Designing a minibinder for a Bacillaceae putative phosphoesterase

How can a small helical protein grip a surface where charged side chains, greasy patches and exposed backbone lie side by side? Covering the greasy parts is favorable, but any polar group buried along with them needs a partner to replace the water it loses. This is the problem posed by our site on the putative phosphoesterase SAMN05192534_11034, from Bacillaceae.

Target sequence: MKYGIACFPSKPLQDKANRLRKRYDTHYSKIPPHITLKPPYTVEESEWKVKRNHIRTIAAHTPPFPVTAYKVDTFHPKENKIFFKIKQHETLQSLYEALNEDKSQKEKAEFTPHITIGQDLQDDEHFDVLGRLNMKDIHYEETIDRIHWLYQLEDGTWTVYETFLLGKEE

Starting binder sequence: MSDEEKKKIYFEQFKKLMSEQGLSEEQLKDNLRFMLDYAAKKGVTLDSSPEAMYKAMKIYVRRILKN

Structure prediction before any mutation:
Amino acid sequence: MKYGIACFPSKPLQDKANRLRKRYDTHYSKIPPHITLKPPYTVEESEWKVKRNHIRTIAAHTPPFPVTAYKVDTFHPKENKIFFKIKQHETLQSLYEALNEDKSQKEKAEFTPHITIGQDLQDDEHFDVLGRLNMKDIHYEETIDRIHWLYQLEDGTWTVYETFLLGKEE
Amino acid sequence: MSDEEKKKIYFEQFKKLMSEQGLSEEQLKDNLRFMLDYAAKKGVTLDSSPEAMYKAMKIYVRRILKN
């Protein structure tokens, strides 16, 4: 069973992302618009409680933080993903690093917070959509006050197992 | 001519082609980067002739402005 950790944008940004995702994102029906904090991973049954308590502790010691979606960008050539780019923020970076202790310093420095709005497009459509959407001015600001531990069902859909409030012990 | 010098020339050409769109400098720089990736997928790189690059640039601009 695969697990993941994400935060969800508010309804206005979710709605904006979903209008694009419905047309351009092959994962539209599998997971709502999100910022990935820890990519898919497995957890052994014997370590499950320890892993859960680790997430809870990190969330409790992380204050709520701002996220700003400010432009459309791509991971091309690595991946044909189109996304709303999220501004770097030291709290978000620290949270990412705490949740991903097993990653190298290079991998942690390459963290690019984003909300995917399109993927798996053929090259010509990828560049048409990317170039057109980049010409739009976007600016969405909000405060993230919680993170979610997700798990993947057999049909590929992702479900929230637990929500952890940021900056709240207990 | 270095790759950086070529990119400066191509930026000015791209800016001229996109002049009616009201784009910021950041938008133009990002979109030039996307155009260069598009061109590379079509076999046109910074080592290609300036004529080949300008032709690829015009095709890209026409495609993204189509809508």

The structures and the effect of every swap are inferred by computation, not measured. The binder has 67 residues, so any residue numbered higher belongs to the target. Each variant is built on, and compared with, the best design so far, called the incumbent.

1. Problem: Binder Leu65, in helix 3, rests against target Met135. Would the Leu65Met variant bind less well than the incumbent? Solution: No, it is predicted to bind about as well. Methionine meets the same residue, suggesting that either greasy side chain serves. The starting design remains the incumbent.

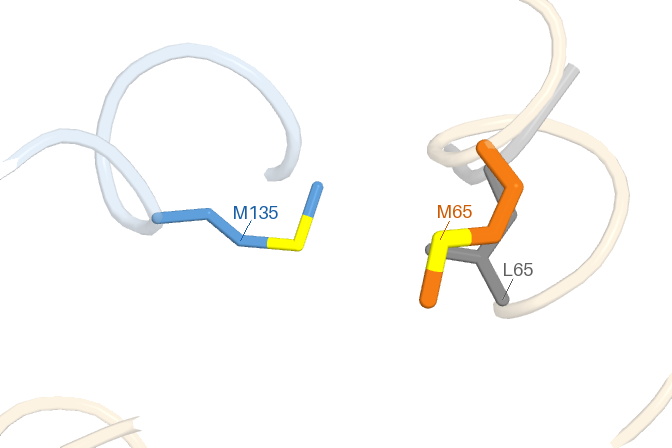
Leu65Met beside target Met135, with the old side chain in gray, the new one in orange and the target in blue. The close-ups each come from a single predicted structure, whose polar contacts are dashed; the text goes by what most predictions agree on, which may be fewer bonds.

2. Problem: Binder Asn31, in helix 2, hydrogen bonds to target Asn134 and the backbone of Gly131. Is Asn31Gln likely to gain or lose affinity? Solution: It is predicted to gain, and becomes the incumbent. Glutamine keeps those bonds, while binder Asp30 now bonds to Asn134 and nears the like-charged Asp73, and binder Arg63 meets Asp124. The extra methylene may let the helix settle better without giving up the amide's partners.

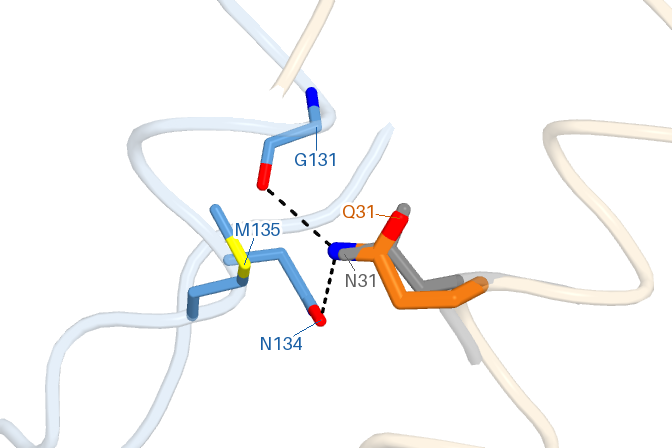
Asn31Gln with target Gly131, Asn134 and Met135.

3. Problem: Binder Leu23, in a loop, touches target Met135. Asp30 forms a salt bridge with Lys71 and bonds to Asn134, and Gln31 bonds to Gly131 and Asn134. Would Leu23Val, Asp30Pro and Gln31Val together strengthen the grip? Solution: No, the predicted grip is far weaker, and the binder can no longer be placed reliably. Proline tends to disrupt helices and valine's side chain cannot hydrogen bond, but the blame cannot be assigned to one swap.

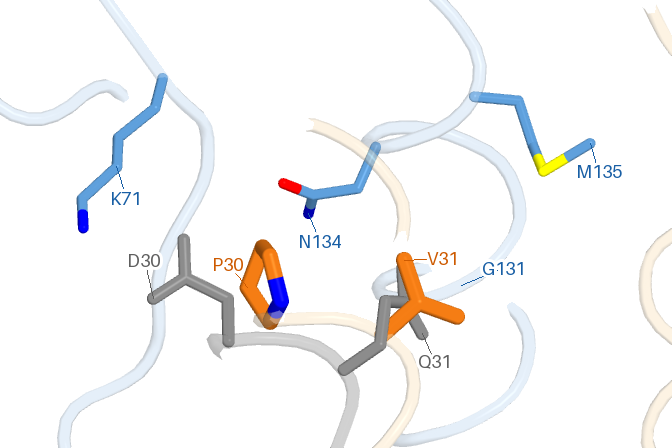
Gln31Val and Asp30Pro with target Lys71, Gly131, Asn134 and Met135.

4. Problem: Binder Arg33, in helix 2, makes a salt bridge with target Asp73 near the positive Lys71. If your budget covers only variants that improve binding, does Arg33Lys qualify? Solution: It doesn't; predicted binding goes down. Lysine keeps the bridge and no longer lies close to Lys71, so charge alone does not explain the loss. Arginine's reach and broad guanidinium group may fit Asp73 better.

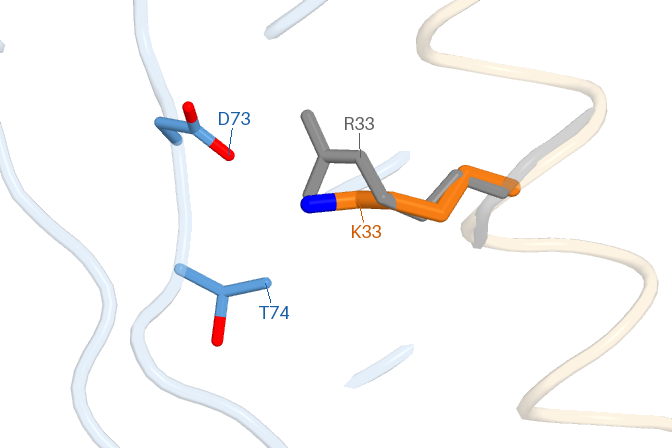
Arg33Lys with target Asp73 and Thr74.

5. Problem: The incumbent still pairs Arg33 with target Asp73. Would the Arg33Tyr variant bind more weakly or more strongly? Solution: Much more weakly, by prediction. Tyrosine finds no lasting partner, although binder Asp37 gains a hydrogen bond to His76 and Asp30 no longer crowds Asp73. Trading a salt bridge for a bulky, unpaired ring probably outweighs those benefits.

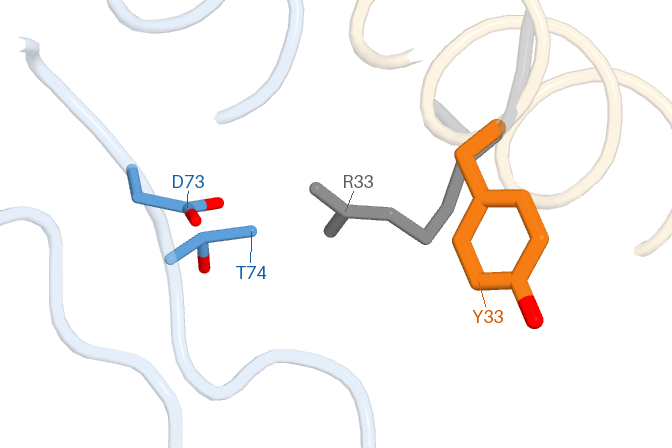
Arg33Tyr with target Asp73 and Thr74.

6. Problem: Binder Tyr38, in helix 2, lies against target Phe127. Would Tyr38His bind less well than the incumbent? Solution: Yes, it is expected to bind less well. Histidine still touches Phe127 and adds a hydrogen bond to Asp124. Its smaller, more polar ring may cover the phenylalanine less effectively, and a new hydrogen bond need not repay that loss.

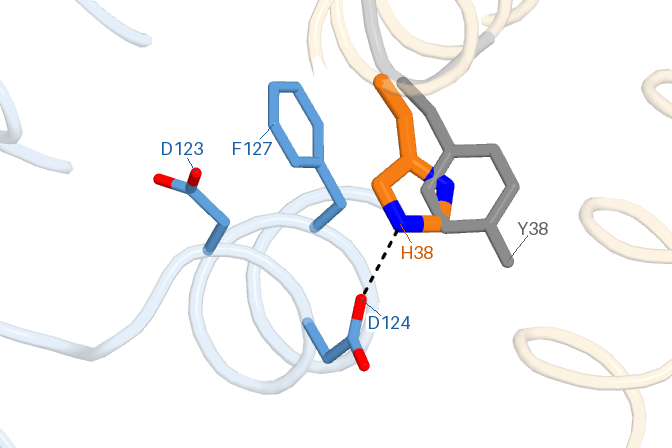
Tyr38His with target Asp123, Asp124 and Phe127.

7. Problem: Binder Asp30, in helix 2, pairs with target Lys71 and bonds to Asn134, close to Asp73. Is Asp30Glu likely to gain or lose affinity? Solution: It is predicted to lose a great deal. No dependable complex emerges, so there are no new contacts to inspect. With the charge unchanged, the likely trouble is that a longer side chain cannot fit the same partners.

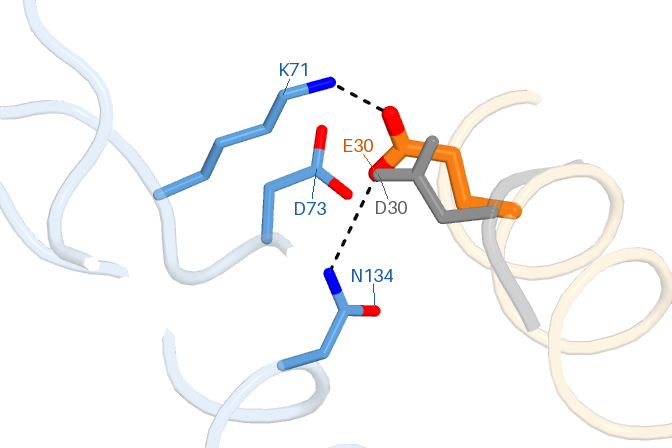
Asp30Glu with target Lys71, Asp73 and Asn134.

8. Problem: Binder Arg33 bridges to target Asp73, while its helix neighbor Phe34 nestles among Thr74, Leu130 and Asn134. Would Arg33Leu with Phe34Thr strengthen the grip? Solution: No, the modelled grip weakens. Neither new residue keeps hold of the target, and the binder docks differently. Removing a salt bridge and an aromatic anchor together probably unseats it, though their shares are unknown.

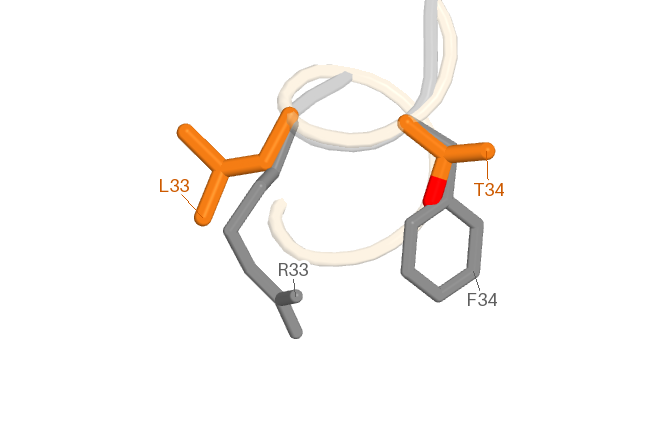
Phe34Thr and Arg33Leu, with the old binder overlaid on the new placement and no target residue near enough to draw.

9. Problem: Binder Asp37 and Tyr38, in helix 2, both touch target Phe127. On a budget reserved for improvements, does Asp37Leu with Tyr38Trp qualify? Solution: It qualifies; predicted binding goes up, and both swaps carry forward. The new residues stay on Phe127, tryptophan hydrogen bonds to Asp124, and binder Arg63 gains a backbone hydrogen bond with Arg132. A nonpolar side chain and a larger ring plausibly enclose Phe127 better, but neither swap is tested alone.

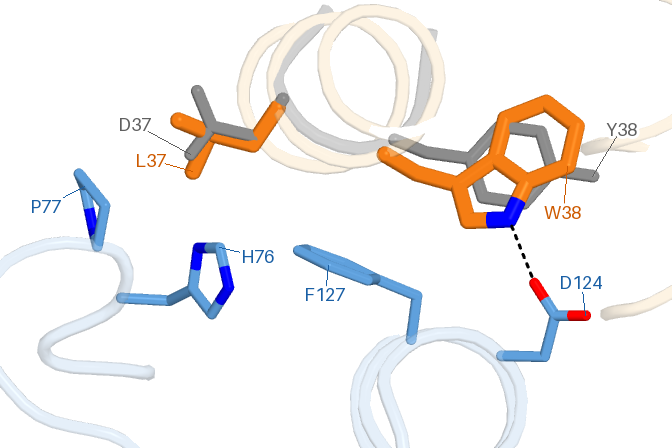
Asp37Leu and Tyr38Trp with target His76, Pro77, Asp124 and Phe127.

10. Problem: Binder Asp30 engages target Lys71 and Asn134, but sits near the negative Asp73. Would Asp30Ile bind more weakly or more strongly? Solution: Far more weakly, the prediction says, with no trustworthy bound arrangement. Isoleucine removes any repulsion but can make neither the salt bridge nor the side-chain hydrogen bond. Taken with the glutamate variant, this suggests that both length and polarity matter here.

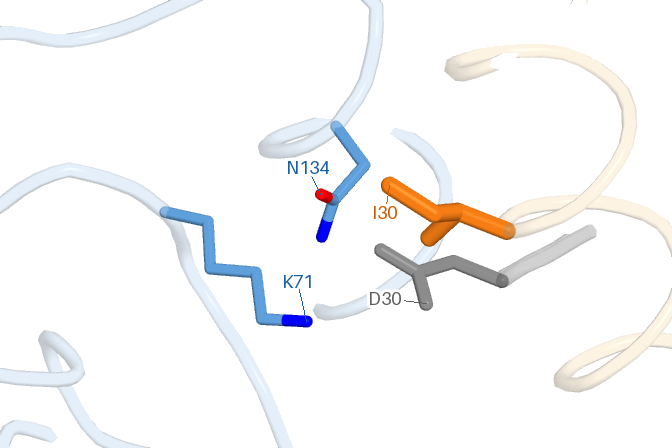
Asp30Ile with target Lys71 and Asn134.

11. Problem: Binder Gln13, in helix 1, and Asp47, in a loop, have no regular target partners, while Arg33 pairs with Asp73. Would combining Gln13Leu, Arg33Lys and Asp47Asn bind less well than the incumbent? Solution: Yes, computed binding falls. Lysine retains the bridge, the other new residues stay clear of the target, and binder Arg63 loses its bond with Arg132. This agrees with Arg33Lys alone, although the other swaps may contribute.

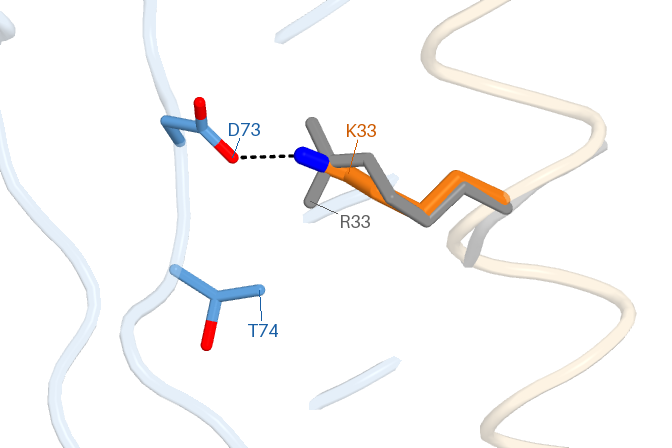
Arg33Lys beside target Asp73 and Thr74.

12. Problem: Binder Lys41, in helix 2, touches target His76 and forms a salt bridge with Asp123. Glu20, in a loop, and Lys55, in helix 3, lie off the interface. Is a variant with Glu20Asp, Lys41Arg and Lys55Glu likely to gain or lose affinity? Solution: A gain is predicted, and all three swaps join the incumbent. Arginine keeps lysine's partners, Asp20 and Glu55 find none, and binder Ile64 loses touch with Gly131. Guanidinium may suit His76 and Asp123, but the contacts do not show which swap helps.

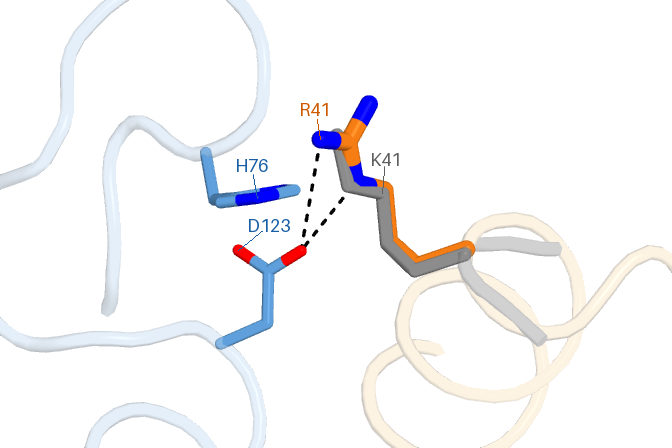
Lys41Arg with target His76 and Asp123.

13. Problem: Binder Gln31 lies against target Gly131, bonding to its backbone and to Asn134. Would Gln31Tyr strengthen the grip? Solution: No, it greatly weakens the predicted grip. Tyrosine presses against Gly131, Asn134 and Met135 and bonds to their backbones. However, binder Leu23 leaves Met135, Glu26 loses its salt bridge with Lys71, and Gln27 loses its bond to the Asn134 backbone. The ring seems to win its contacts by displacing its neighbors.

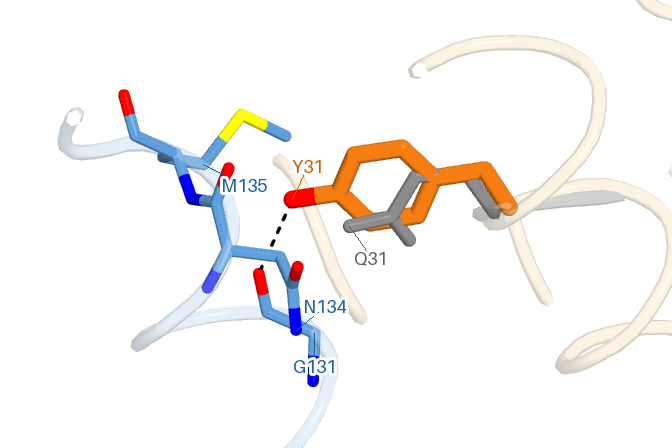
Gln31Tyr with target Gly131, Asn134 and Met135.

14. Problem: Binder Phe34 now touches target Asp73, Thr74, Leu130 and Asn134. Arg63, in helix 3, meets Asp124, bridges to Asp128 and bonds with Arg132. If only improvements are affordable, does Phe34Leu with Arg63Leu qualify? Solution: It doesn't; expected binding goes down. Leu34 reaches only Leu130 and Asn134, and Leu63 rests on Phe127 and Asp128 without a salt bridge. Binder Gln31 gains contact with Met135 and Ile64 with Gly131, but Glu26 loses Lys71 and Gln27 its bond to Asn134. Reduced packing, lost charge pairing or both could be responsible.

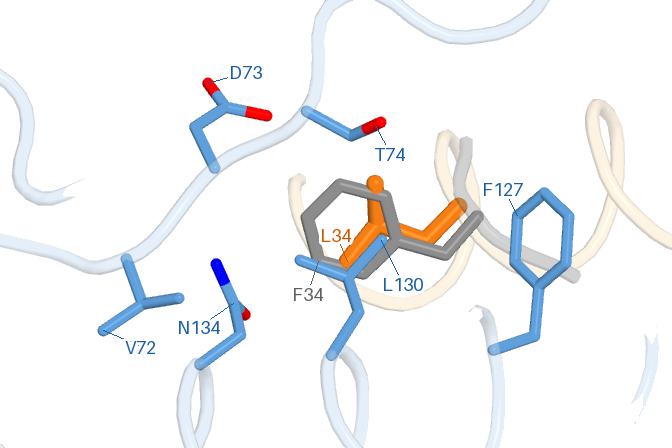
Phe34Leu with target Val72, Asp73, Thr74, Phe127, Leu130 and Asn134.

15. Problem: Binder Ile59, in helix 3, makes no consistent contact with the target. Would Ile59Glu bind more weakly or more strongly? Solution: Probably neither; the predictions are roughly equal, so Ile59 stays. Glutamate also finds no target partner, and a new salt bridge between binder Arg63 and target Asp124 brings no evident benefit.

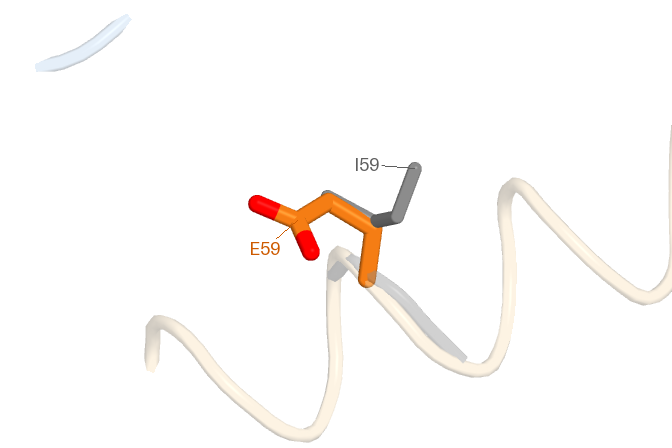
Ile59Glu, with no target residue near enough to draw.

16. Problem: Binder Pro50, in helix 3, also sits outside the interface. Would Pro50Glu bind less well than the incumbent? Solution: No, it is predicted to bind better, and the swap is kept. Glutamate does not engage the target either, so the contacts leave the gain unexplained. An effect on the binder's own helix is one possibility.

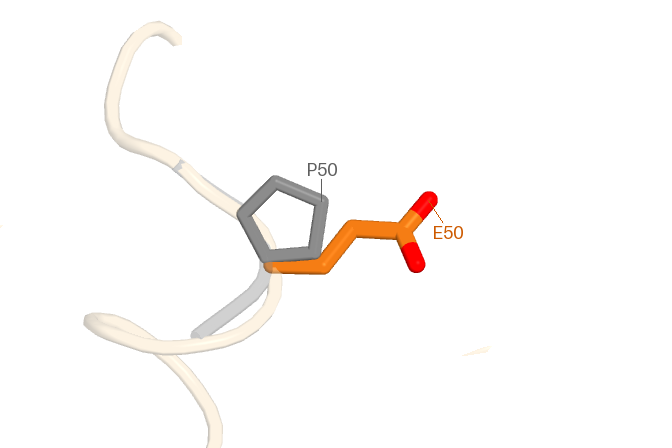
Pro50Glu, with no target residue near enough to draw.

The best design is this last variant, carrying Glu20Asp, Asn31Gln, Asp37Leu, Tyr38Trp, Lys41Arg, Pro50Glu and Lys55Glu. It is predicted to bind far better than the starting design, and its interface is modelled with confidence.

Final binder sequence: MSDEEKKKIYFEQFKKLMSDQGLSEEQLKDQLRFMLLWAARKGVTLDSSEEAMYEAMKIYVRRILKN

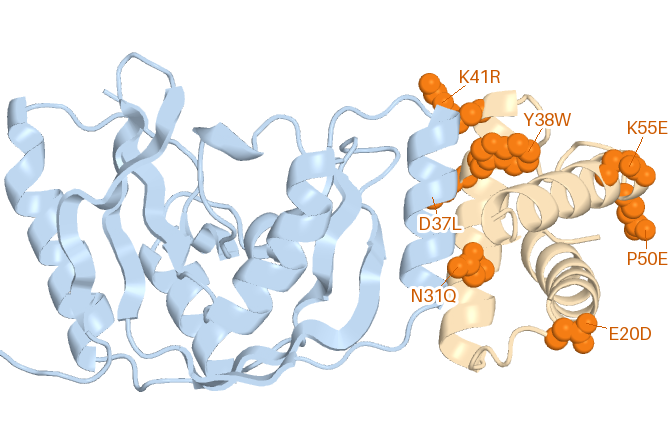
The whole final complex, with the target in pale blue, the binder in pale orange and the side chains that differ from the start as orange spheres.

The predictions favor an interface carried by binder helix 2, with closely fitted polar residues at one end. They prefer aspartate at position 30, facing target Lys71 and Asn134; glutamine at 31, bonding to Gly131 and Asn134; and arginine at 33, paired with Asp73. Further along they favor broad nonpolar surfaces: Phe34 against Thr74 and Leu130, and Leu37 with Trp38 around Phe127. Positive side chains at binder positions 41, 42 and 63 meet target Asp123, Asp124 and Asp128, while greasy ones at 23, 64 and 65 cover Met135, with leucine or methionine serving at 65. The support for Phe34, Leu37, Trp38, Arg41 and Arg63 comes only from combined swaps, and positions 42 and 64 are untested.

The predictions argue against lengthening Asp30 or making it nonpolar, putting tyrosine at 31 or 33, replacing Arg33 with lysine, and shrinking the ring at 38 to histidine. On this surface they favor side chains that fit their partners and leave neighboring contacts intact, since keeping a charge or adding a hydrogen bond is not enough by itself.